# Recognizing a strand edge and helical face on SecB

A site that combines a strand edge with a helical face poses a mixed chemical problem: a partner meets backbone hydrogen-bonding groups, nonpolar patches and charged side chains all at once. Here the site belongs to SecB, the bacterial protein-export chaperone, and the partner is a 66-residue minibinder. All structures and outcomes are computed predictions, with no experiments behind them.

Target sequence: MAKKEDQANGVEGEVTSQGDAPEFGMMVHKQYIKDFSFENPNSPETLGGGQTQPKMEANINMQAISLDKEKNLYEVVMHVNVTSQRESKVLFHVELQYGLVASVQGAVPEEHHHPLLLIEGPKMAFPFVRQILANTIQAGGYPPLLLNPVNFEELYKKQYLSQQQEQAAGNA

Starting binder: MSINLPYLLRFYYDENGNLGITISFPQPIDEEIKEVAREYARMAIKYSGAKKVYILDKDGIEELSQ

Predicted complex (target, then binder):
């Protein structure tokens, strides 16, 4: 009984002035550690601290993999790498691939699925990723690192809209 | 990592054009999961321009706003 009769009778006028804006969403079905490694290559020497403050580098990337095109179902993978060094000696290195299975809800044009998934998915995953990393680093014998809040909108733009990865892939 | 249940993010614009977000959980959530949702809400307000975020479960609704 296609609610079309009601919508047809008041297609534009029925609810258009009542804030009947389009609604869309993302259903997150599962979250999980996809891959995880921690390396402590110069322990126990590096556990004693040092005279200089360690330098921390973190790299965060996101990708989406289609699981079922008809269901708009994707796996979103957040890749995080953290390396800590003191005077060119590695304290620890940790890599995390954190996965989400998500589907796009509502009438969203296909070209908008990718940014929705790769901005909002990682934003929701971030507190879990932060805690996993902090716990692991602490278990490695180092002060826990808490990642600062991330602007995933800007990270997405840097990673995908500047598109310099195509040039890098050409070098491989 | 204690979040093993599905949830739904919905995005809408209110009558003034402000972005709103709801996070819906199908069952009651504990304080740990509530804090995760609050962290998401804070990032959405700060970086995505969301004016308000609602966190909904079977027991109630919590609102965070700019």
């Amino acid at each position: 009984m296609a609610k079309k009769e009601d919508q047809a009778n008041g297609v534009e006028g029925e609810v258009t002035s009542q804030g009947d804006a389009p609604e869309f969403g993302m259903m997150v079905h599962k979250q999980y550690i996809k891959d995880f490694s921690f390396e402590n290559p110069n322990s126990p020497e590096t556990l004693g601290g040092g005279q200089t403050q360690p330098k921390m580098e973190a790299n965060i990337n996101m990708q989406a993999i289609s699981l079922d095109k008809e269901k708009n179902l994707y796996e979103v993978v957040m890749h995080v790498n953290v390396t800590s060094q003191r005077e060119s000696k590695v304290l620890f290195h940790v890599e995390l691939q954190y996965g989400l299975v998500a589907s796009v809800q509502g009438a969203v044009p296909e070209e908008h699925h990718h940014p929705l998934l790769l901005i909002e998915g990682p934003k929701m995953a971030f507190p879990f990723v932060r805690q996993i990393l902090a716990n692991t680093i602490q278990a490695g014998g180092y002060p826990p690192l808490l990642l600062n809040p991330v602007n995933f909108e800007e990270l997405y733009k840097k990673q995908y809209l500047s598109q310099q990865q195509e040039q890098a892939a050409g070098n491989a | 990592m204690s979040i093993n249940l599905p949830y739904l993010l919905r995005f809408y614009y209110d009558e003034n054009g402000n972005l709103g977000i709801t996070i819906s959980f199908p069952q009651p959530i504990d304080e740990e999961i509530k804090e995760v949702a609050r962290e998401y809400a804070r990032m959405a307000i700060k970086y995505s321009g969301a004016k308000k975020v609602y966190i909904l479960d079977k027991d109630g609704i919590e609102e965070l706003s700019q």

Initially, the binder's first strand pairs with SecB F24, M26 and V28, while its first helix lies against SecB residues between E120 and R130. Each round makes substitutions in the incumbent, the best binder so far, and they are kept only if the variant outranks it.

## The paired strand and its flanks

Round 1 tests Y7D/E39F. Binder Y7 pairs with the backbone of SecB V28 and packs against V28 and M124; binder E39, on the helix, touches SecB P127 and forms a salt bridge with R130. The variant ranks far lower. No reliable pose emerges, plausibly because a charge enters a nonpolar patch while an ion pair disappears.

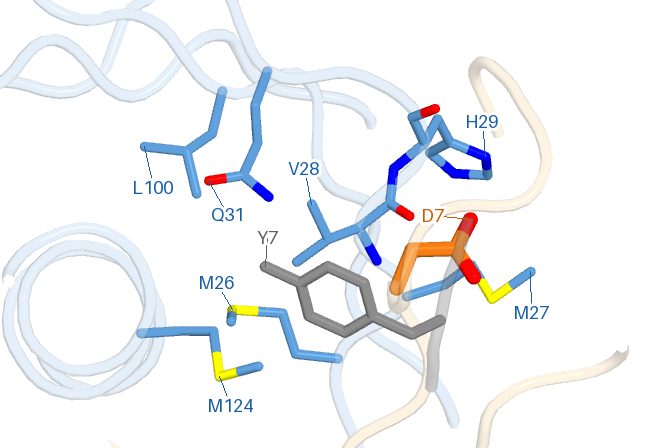
Y7D overlaid on the earlier pose near SecB V28 and M124, with the old side chain gray, the new one orange and target residues blue. These views use one predicted model apiece and draw its polar contacts as dashes; the description keeps to bonds found in a majority of the models.

Round 2 makes Y13K, replacing a strand tyrosine that only grazes SecB G19 and A21. The predicted effect is positive, and Y13K is kept. The lysine merely brushes SecB E23, so charge attraction is a possible explanation.

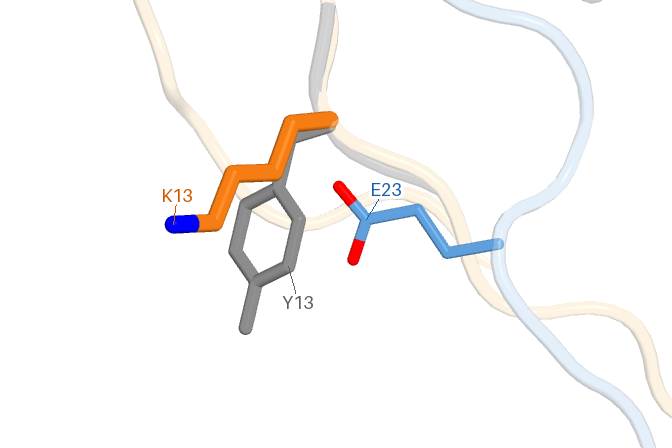
Y13K beside SecB E23, with the old binder overlaid on the new pose.

In round 3, I3L/S48A changes a loop isoleucine resting on SecB Q31, Y98 and F128 and a helix serine hydrogen-bonded to SecB K123. The modelled interface deteriorates sharply. The binder shifts, its L3 retains only SecB Y98, and the serine's bond is gone. Either altered branching or the missing hydroxyl could be responsible.

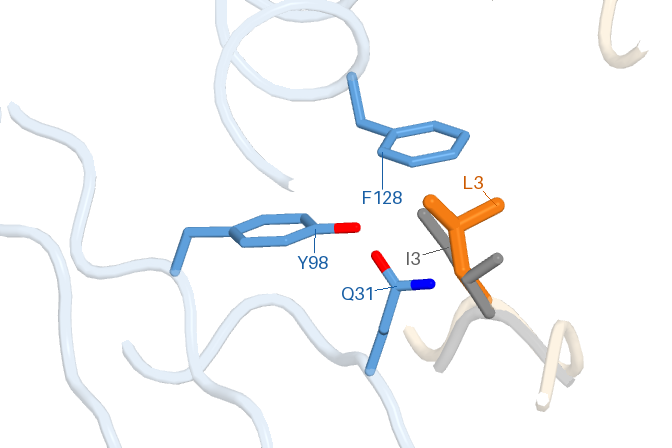
I3L among SecB Q31, Y98 and F128.

Round 4 combines M1W/Y47L/I61S. Binder Y47, on the helix, lies against SecB V150 and N151; the other positions lack persistent contacts. This variant underperforms in silico. The tryptophan reaches SecB F128 and the leucine meets P149 instead, suggesting that reduced coverage of this target loop may outweigh the added packing.

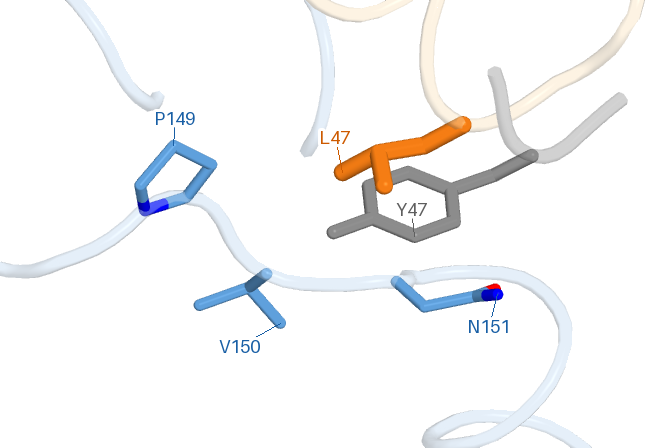
Y47L beside SecB P149, V150 and N151.

Round 5 introduces L9V/A44S. Binder L9 pairs with the backbone of SecB M26, and helix residue A44 scarcely reaches SecB K123. The variant ranks higher and becomes the incumbent. Valine preserves the pairing, serine hydrogen-bonds to K123, and binder Y7 gains a bond to SecB Q31. The added polar contacts may explain the gain, though neither substitution is tested alone.

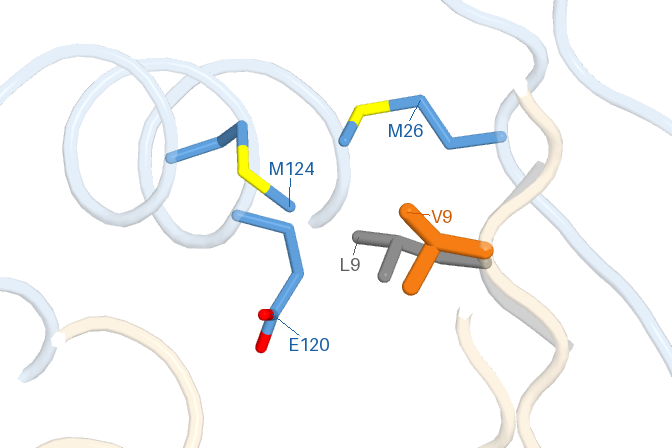
L9V near SecB M26, E120 and M124.

## Where strand and helix meet the helical face

Round 6 tries F11Y/Y40G/Y47N. Binder F11 pairs with SecB F24 and packs against F24, G25, L116 and E120. Binder Y40 hydrogen-bonds to SecB E120 and covers K123 and M124, while binder Y47 spans SecB P149 to N151. The predicted effect is strongly negative. The binder cannot be placed with confidence, perhaps because much aromatic surface is lost and glycine destabilizes helices.

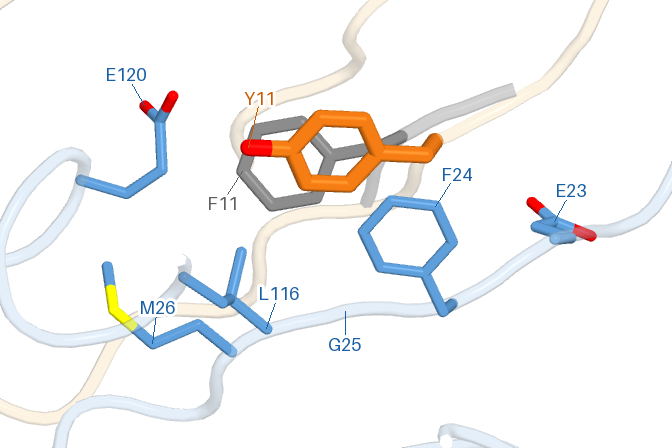
F11Y overlaid on the earlier pose near SecB F24, L116 and E120.

Round 7 applies V36T/E39F to the helix, where the valine sits on SecB P127 and F128 and the glutamate pairs with SecB R130. The design ranks far lower, with no dependable pose. A hydroxyl on a nonpolar patch and a lost salt bridge are both plausible costs.

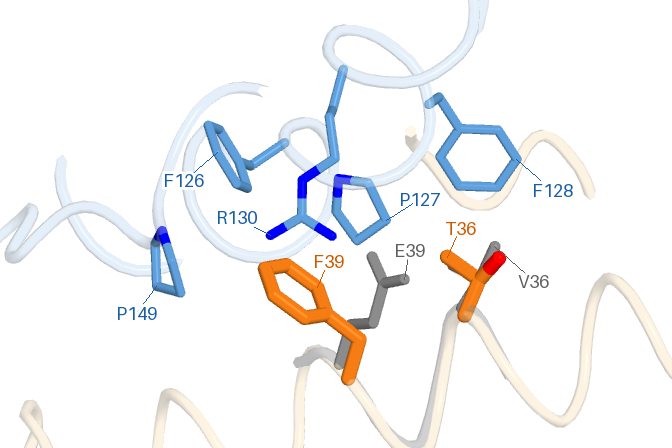
V36T and E39F overlaid on the earlier pose near SecB P127, F128 and R130.

Round 8, V36A/S48A, changes the same valine and a serine bonded to SecB K123 and E153. The modelled interface deteriorates. Binder A36 still packs against SecB P127 and F128, whereas binder A48 only skims its former partners, making the lost hydroxyl the likelier cause.

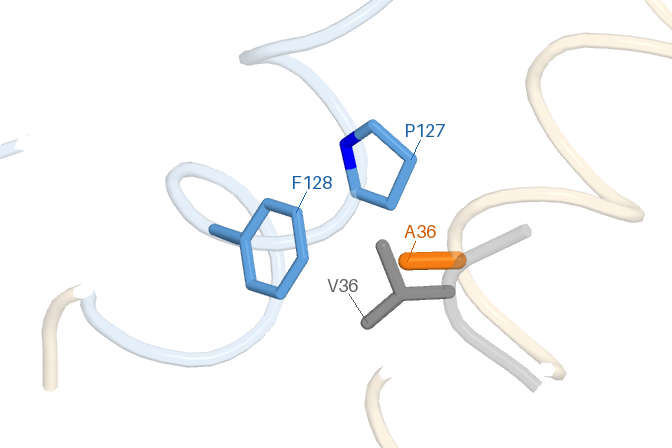
V36A against SecB P127 and F128.

Round 9 pairs F11Y/V36T, altering the ring beside SecB L116 and E120 and the valine over SecB P127 and F128. The variant ranks lower. Both positions keep their packing, and the tyrosine adds a hydrogen bond to E120. The contacts do not explain the decline; the cost of stripping water from the hydroxyls might.

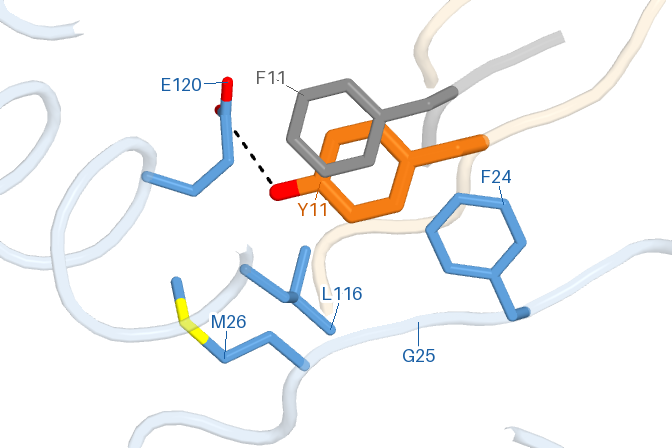
F11Y among SecB F24, G25, L116 and E120.

In round 10, L8M/F11M replaces a strand leucine lying on SecB M27 and the same phenylalanine. The design underperforms in silico by a wide margin. Binder M8 adds SecB Q105, and binder M11 gains a backbone bond to SecB E23 but loses packing with G25 and L116. A flexible chain probably fills this site less well than a ring.

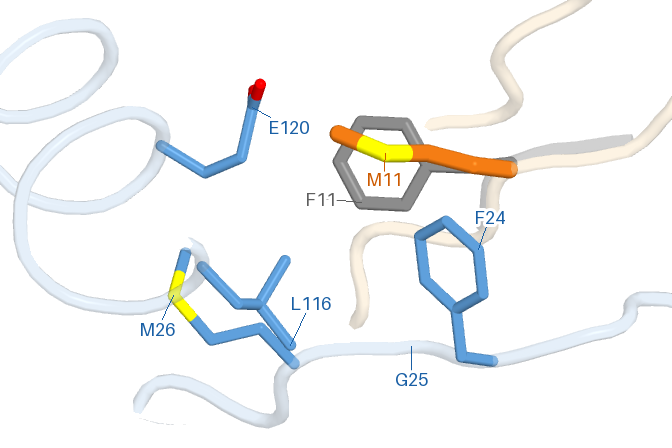
F11M among SecB F24, G25, L116 and E120.

Round 11 tests E15K/V36A/L56K. Only the valine, over SecB P127 and F128, has persistent target contacts; binder E15 sits in a loop and L56 in the third strand. The modelled interface improves, and all three substitutions are kept. Alanine preserves the packing, and binder L5 settles onto SecB V28, H29 and K30. A smaller side chain may allow closer seating, but the added positive charge could also contribute.

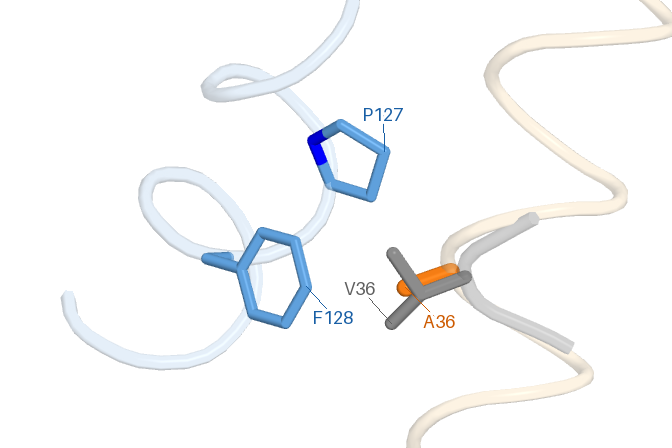
V36A beside SecB P127 and F128.

## Polar contacts around the core

Round 12 makes L5R/D14E/Y40F. Binder L5 covers SecB V28 to K30, binder D14 has no stable partner, and binder Y40 hydrogen-bonds to SecB E120. The variant ranks far lower. Neither the arginine nor the glutamate holds a contact, and phenylalanine keeps the ring's packing without its bond. Lost loop packing and the missing hydroxyl may both matter.

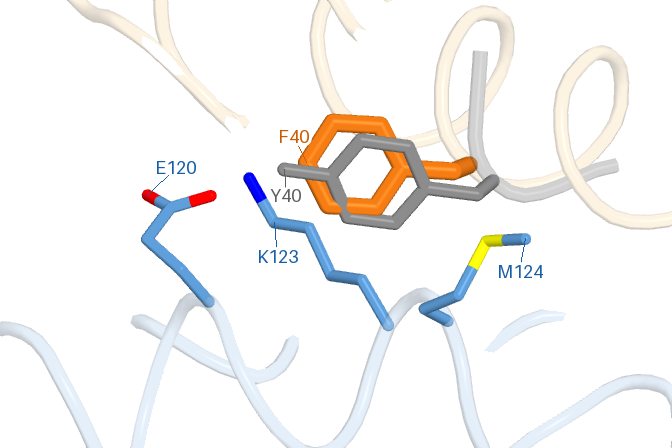
Y40F beside SecB E120, K123 and M124.

Round 13, E39Q/S48F, replaces the salt-bridge partner of SecB R130 and a hydrogen-bond partner of SecB K123. The predicted effect is negative. Glutamine barely reaches SecB P127 and F128, while phenylalanine packs against K123, F126 and F152 in a shifted pose. The new nonpolar contact apparently fails to repay the polar losses.

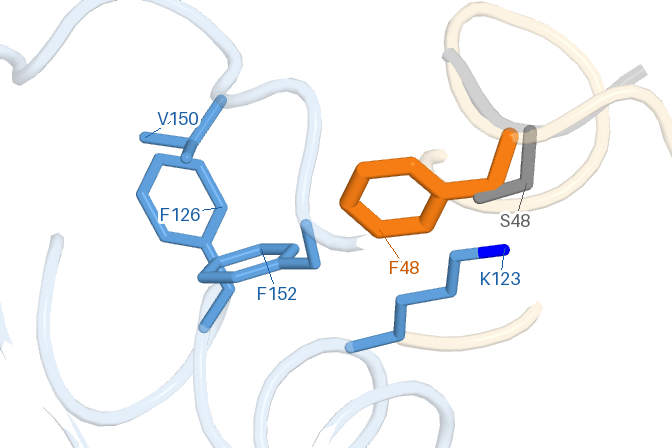
S48F near SecB K123, F126 and F152, with the old binder overlaid on the new pose.

Round 14 isolates R10Q, at a strand arginine that forms a salt bridge with SecB E23. The design underperforms in silico. Glutamine rests on SecB P22, the pose moves, and binder L5 loses its packing. The ion pair probably helps position the strand.

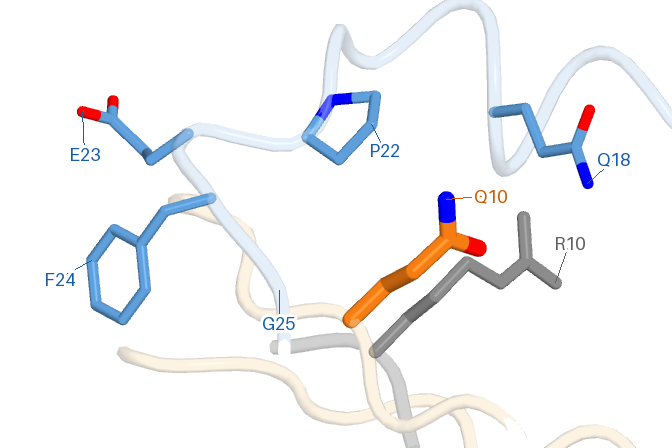
R10Q near SecB P22, E23 and F24.

## The binder's N-terminal loop and adjoining core

Round 15 combines L5P/K15F/A36V. The leucine covers SecB V28 to K30, the lysine has no lasting contact, and the alanine meets SecB P127 and F128. The modelled interface deteriorates greatly. Proline and valine retain those partners and phenylalanine grazes SecB M1, but binder P6, I33 and M43 lose contact with SecB M27, F128 and F152, respectively. A stiffer loop or restored bulk may disturb the fit.

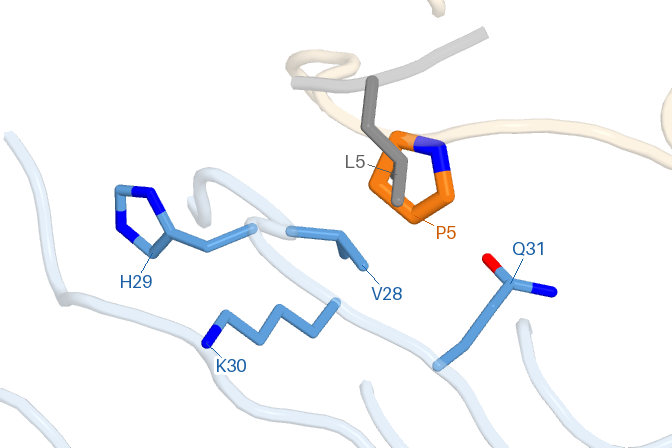
L5P along SecB V28, H29, K30 and Q31.

Round 16 tries D14E/I33V, changing a strand aspartate without steady contacts and a helix isoleucine against SecB F128. The variant ranks lower. Glutamate remains unengaged, valine only brushes SecB M124, and binder I23 loses its packing there. The shorter helix side chain may leave a gap.

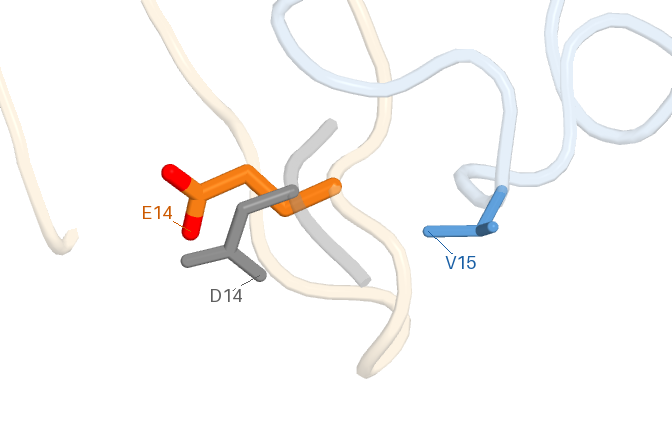
D14E near SecB V15.

Round 17 introduces R10E/Y40Q/Y47L, at positions that engage SecB E23, the E120 region and the P149 to N151 loop, respectively. The predicted effect is strongly negative. In a shifted pose, glutamate lies on SecB P22, glutamine touches K123 and P127 without bonding to E120, and leucine hardly reaches V150. Charge repulsion and lost aromatic surface are likely contributors.

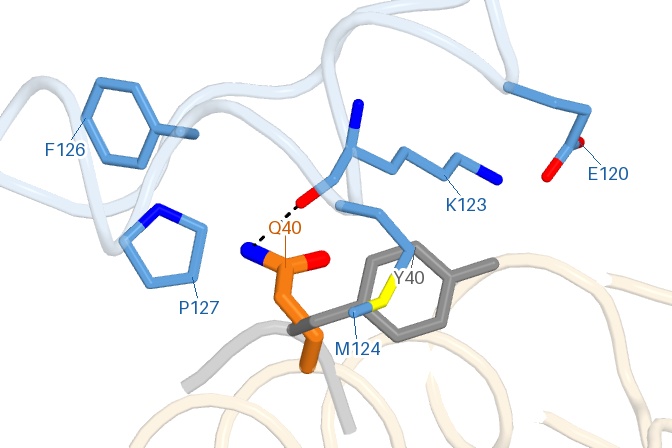
Y40Q among SecB E120, K123, M124 and P127.

Round 18 tests Y7T/E32Q. Binder Y7 bonds to SecB V28 and Q31 and covers M124, whereas binder E32, on the helix, only skims SecB Q131. The design ranks far lower. Glutamine stays peripheral, threonine loses the backbone pairing and packing, and the binder shifts. As in round 1, the tyrosine appears to anchor this end of the strand.

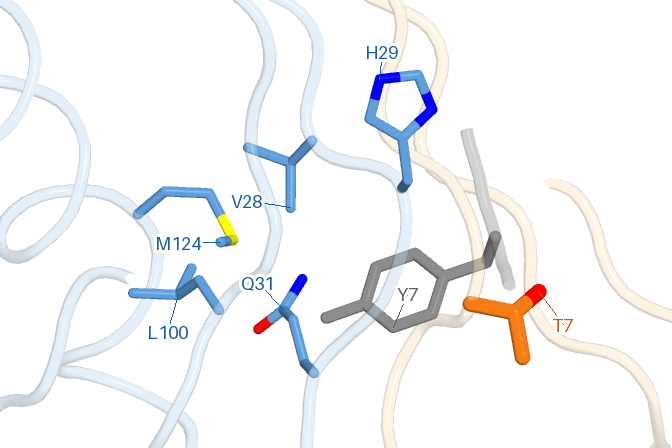
Y7T near SecB V28, Q31 and M124.

## The interface as a whole

The best design is the incumbent from round 11, carrying L9V/Y13K/E15K/V36A/A44S/L56K. It ranks far higher than the start, and its interface is confidently predicted.

Final binder: MSINLPYLVRFYKDKNGNLGITISFPQPIDEEIKEAAREYARMSIKYSGAKKVYIKDKDGIEELSQ

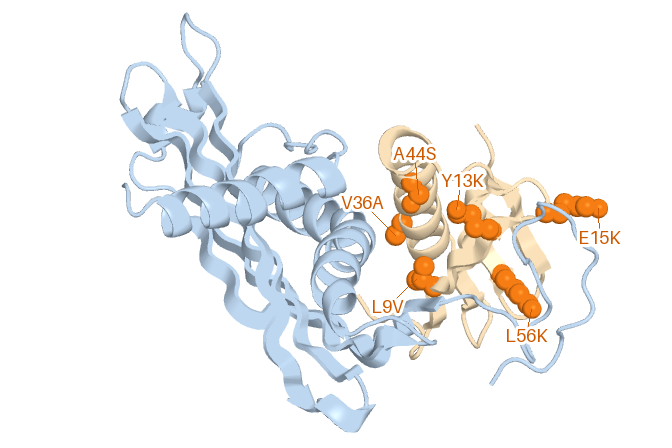
The final complex, with SecB pale blue, the binder pale orange and side chains that differ from the start as orange spheres.

The predictions favor a binder strand paired with SecB F24, M26 and V28. It carries tyrosine at position 7 against SecB V28 and M124, arginine at 10 for SecB E23, and phenylalanine at 11 against SecB L116. In the preceding loop, binder I3 and L5 add nonpolar packing.

On the binder helix, the favored pattern is isoleucine at 33 and a small nonpolar residue at 36 for SecB F128, glutamate at 39 for SecB R130, tyrosines at 40 and 47 for SecB E120 and the P149 loop, and serines at 44 and 48 for SecB K123. Most of these preferences are inferred from combined substitutions. The predictions disfavor shrinking the interface aromatics, removing the partners of charged target residues, and adding hydroxyls at binder positions 11 and 36, even when new contacts appear in exchange.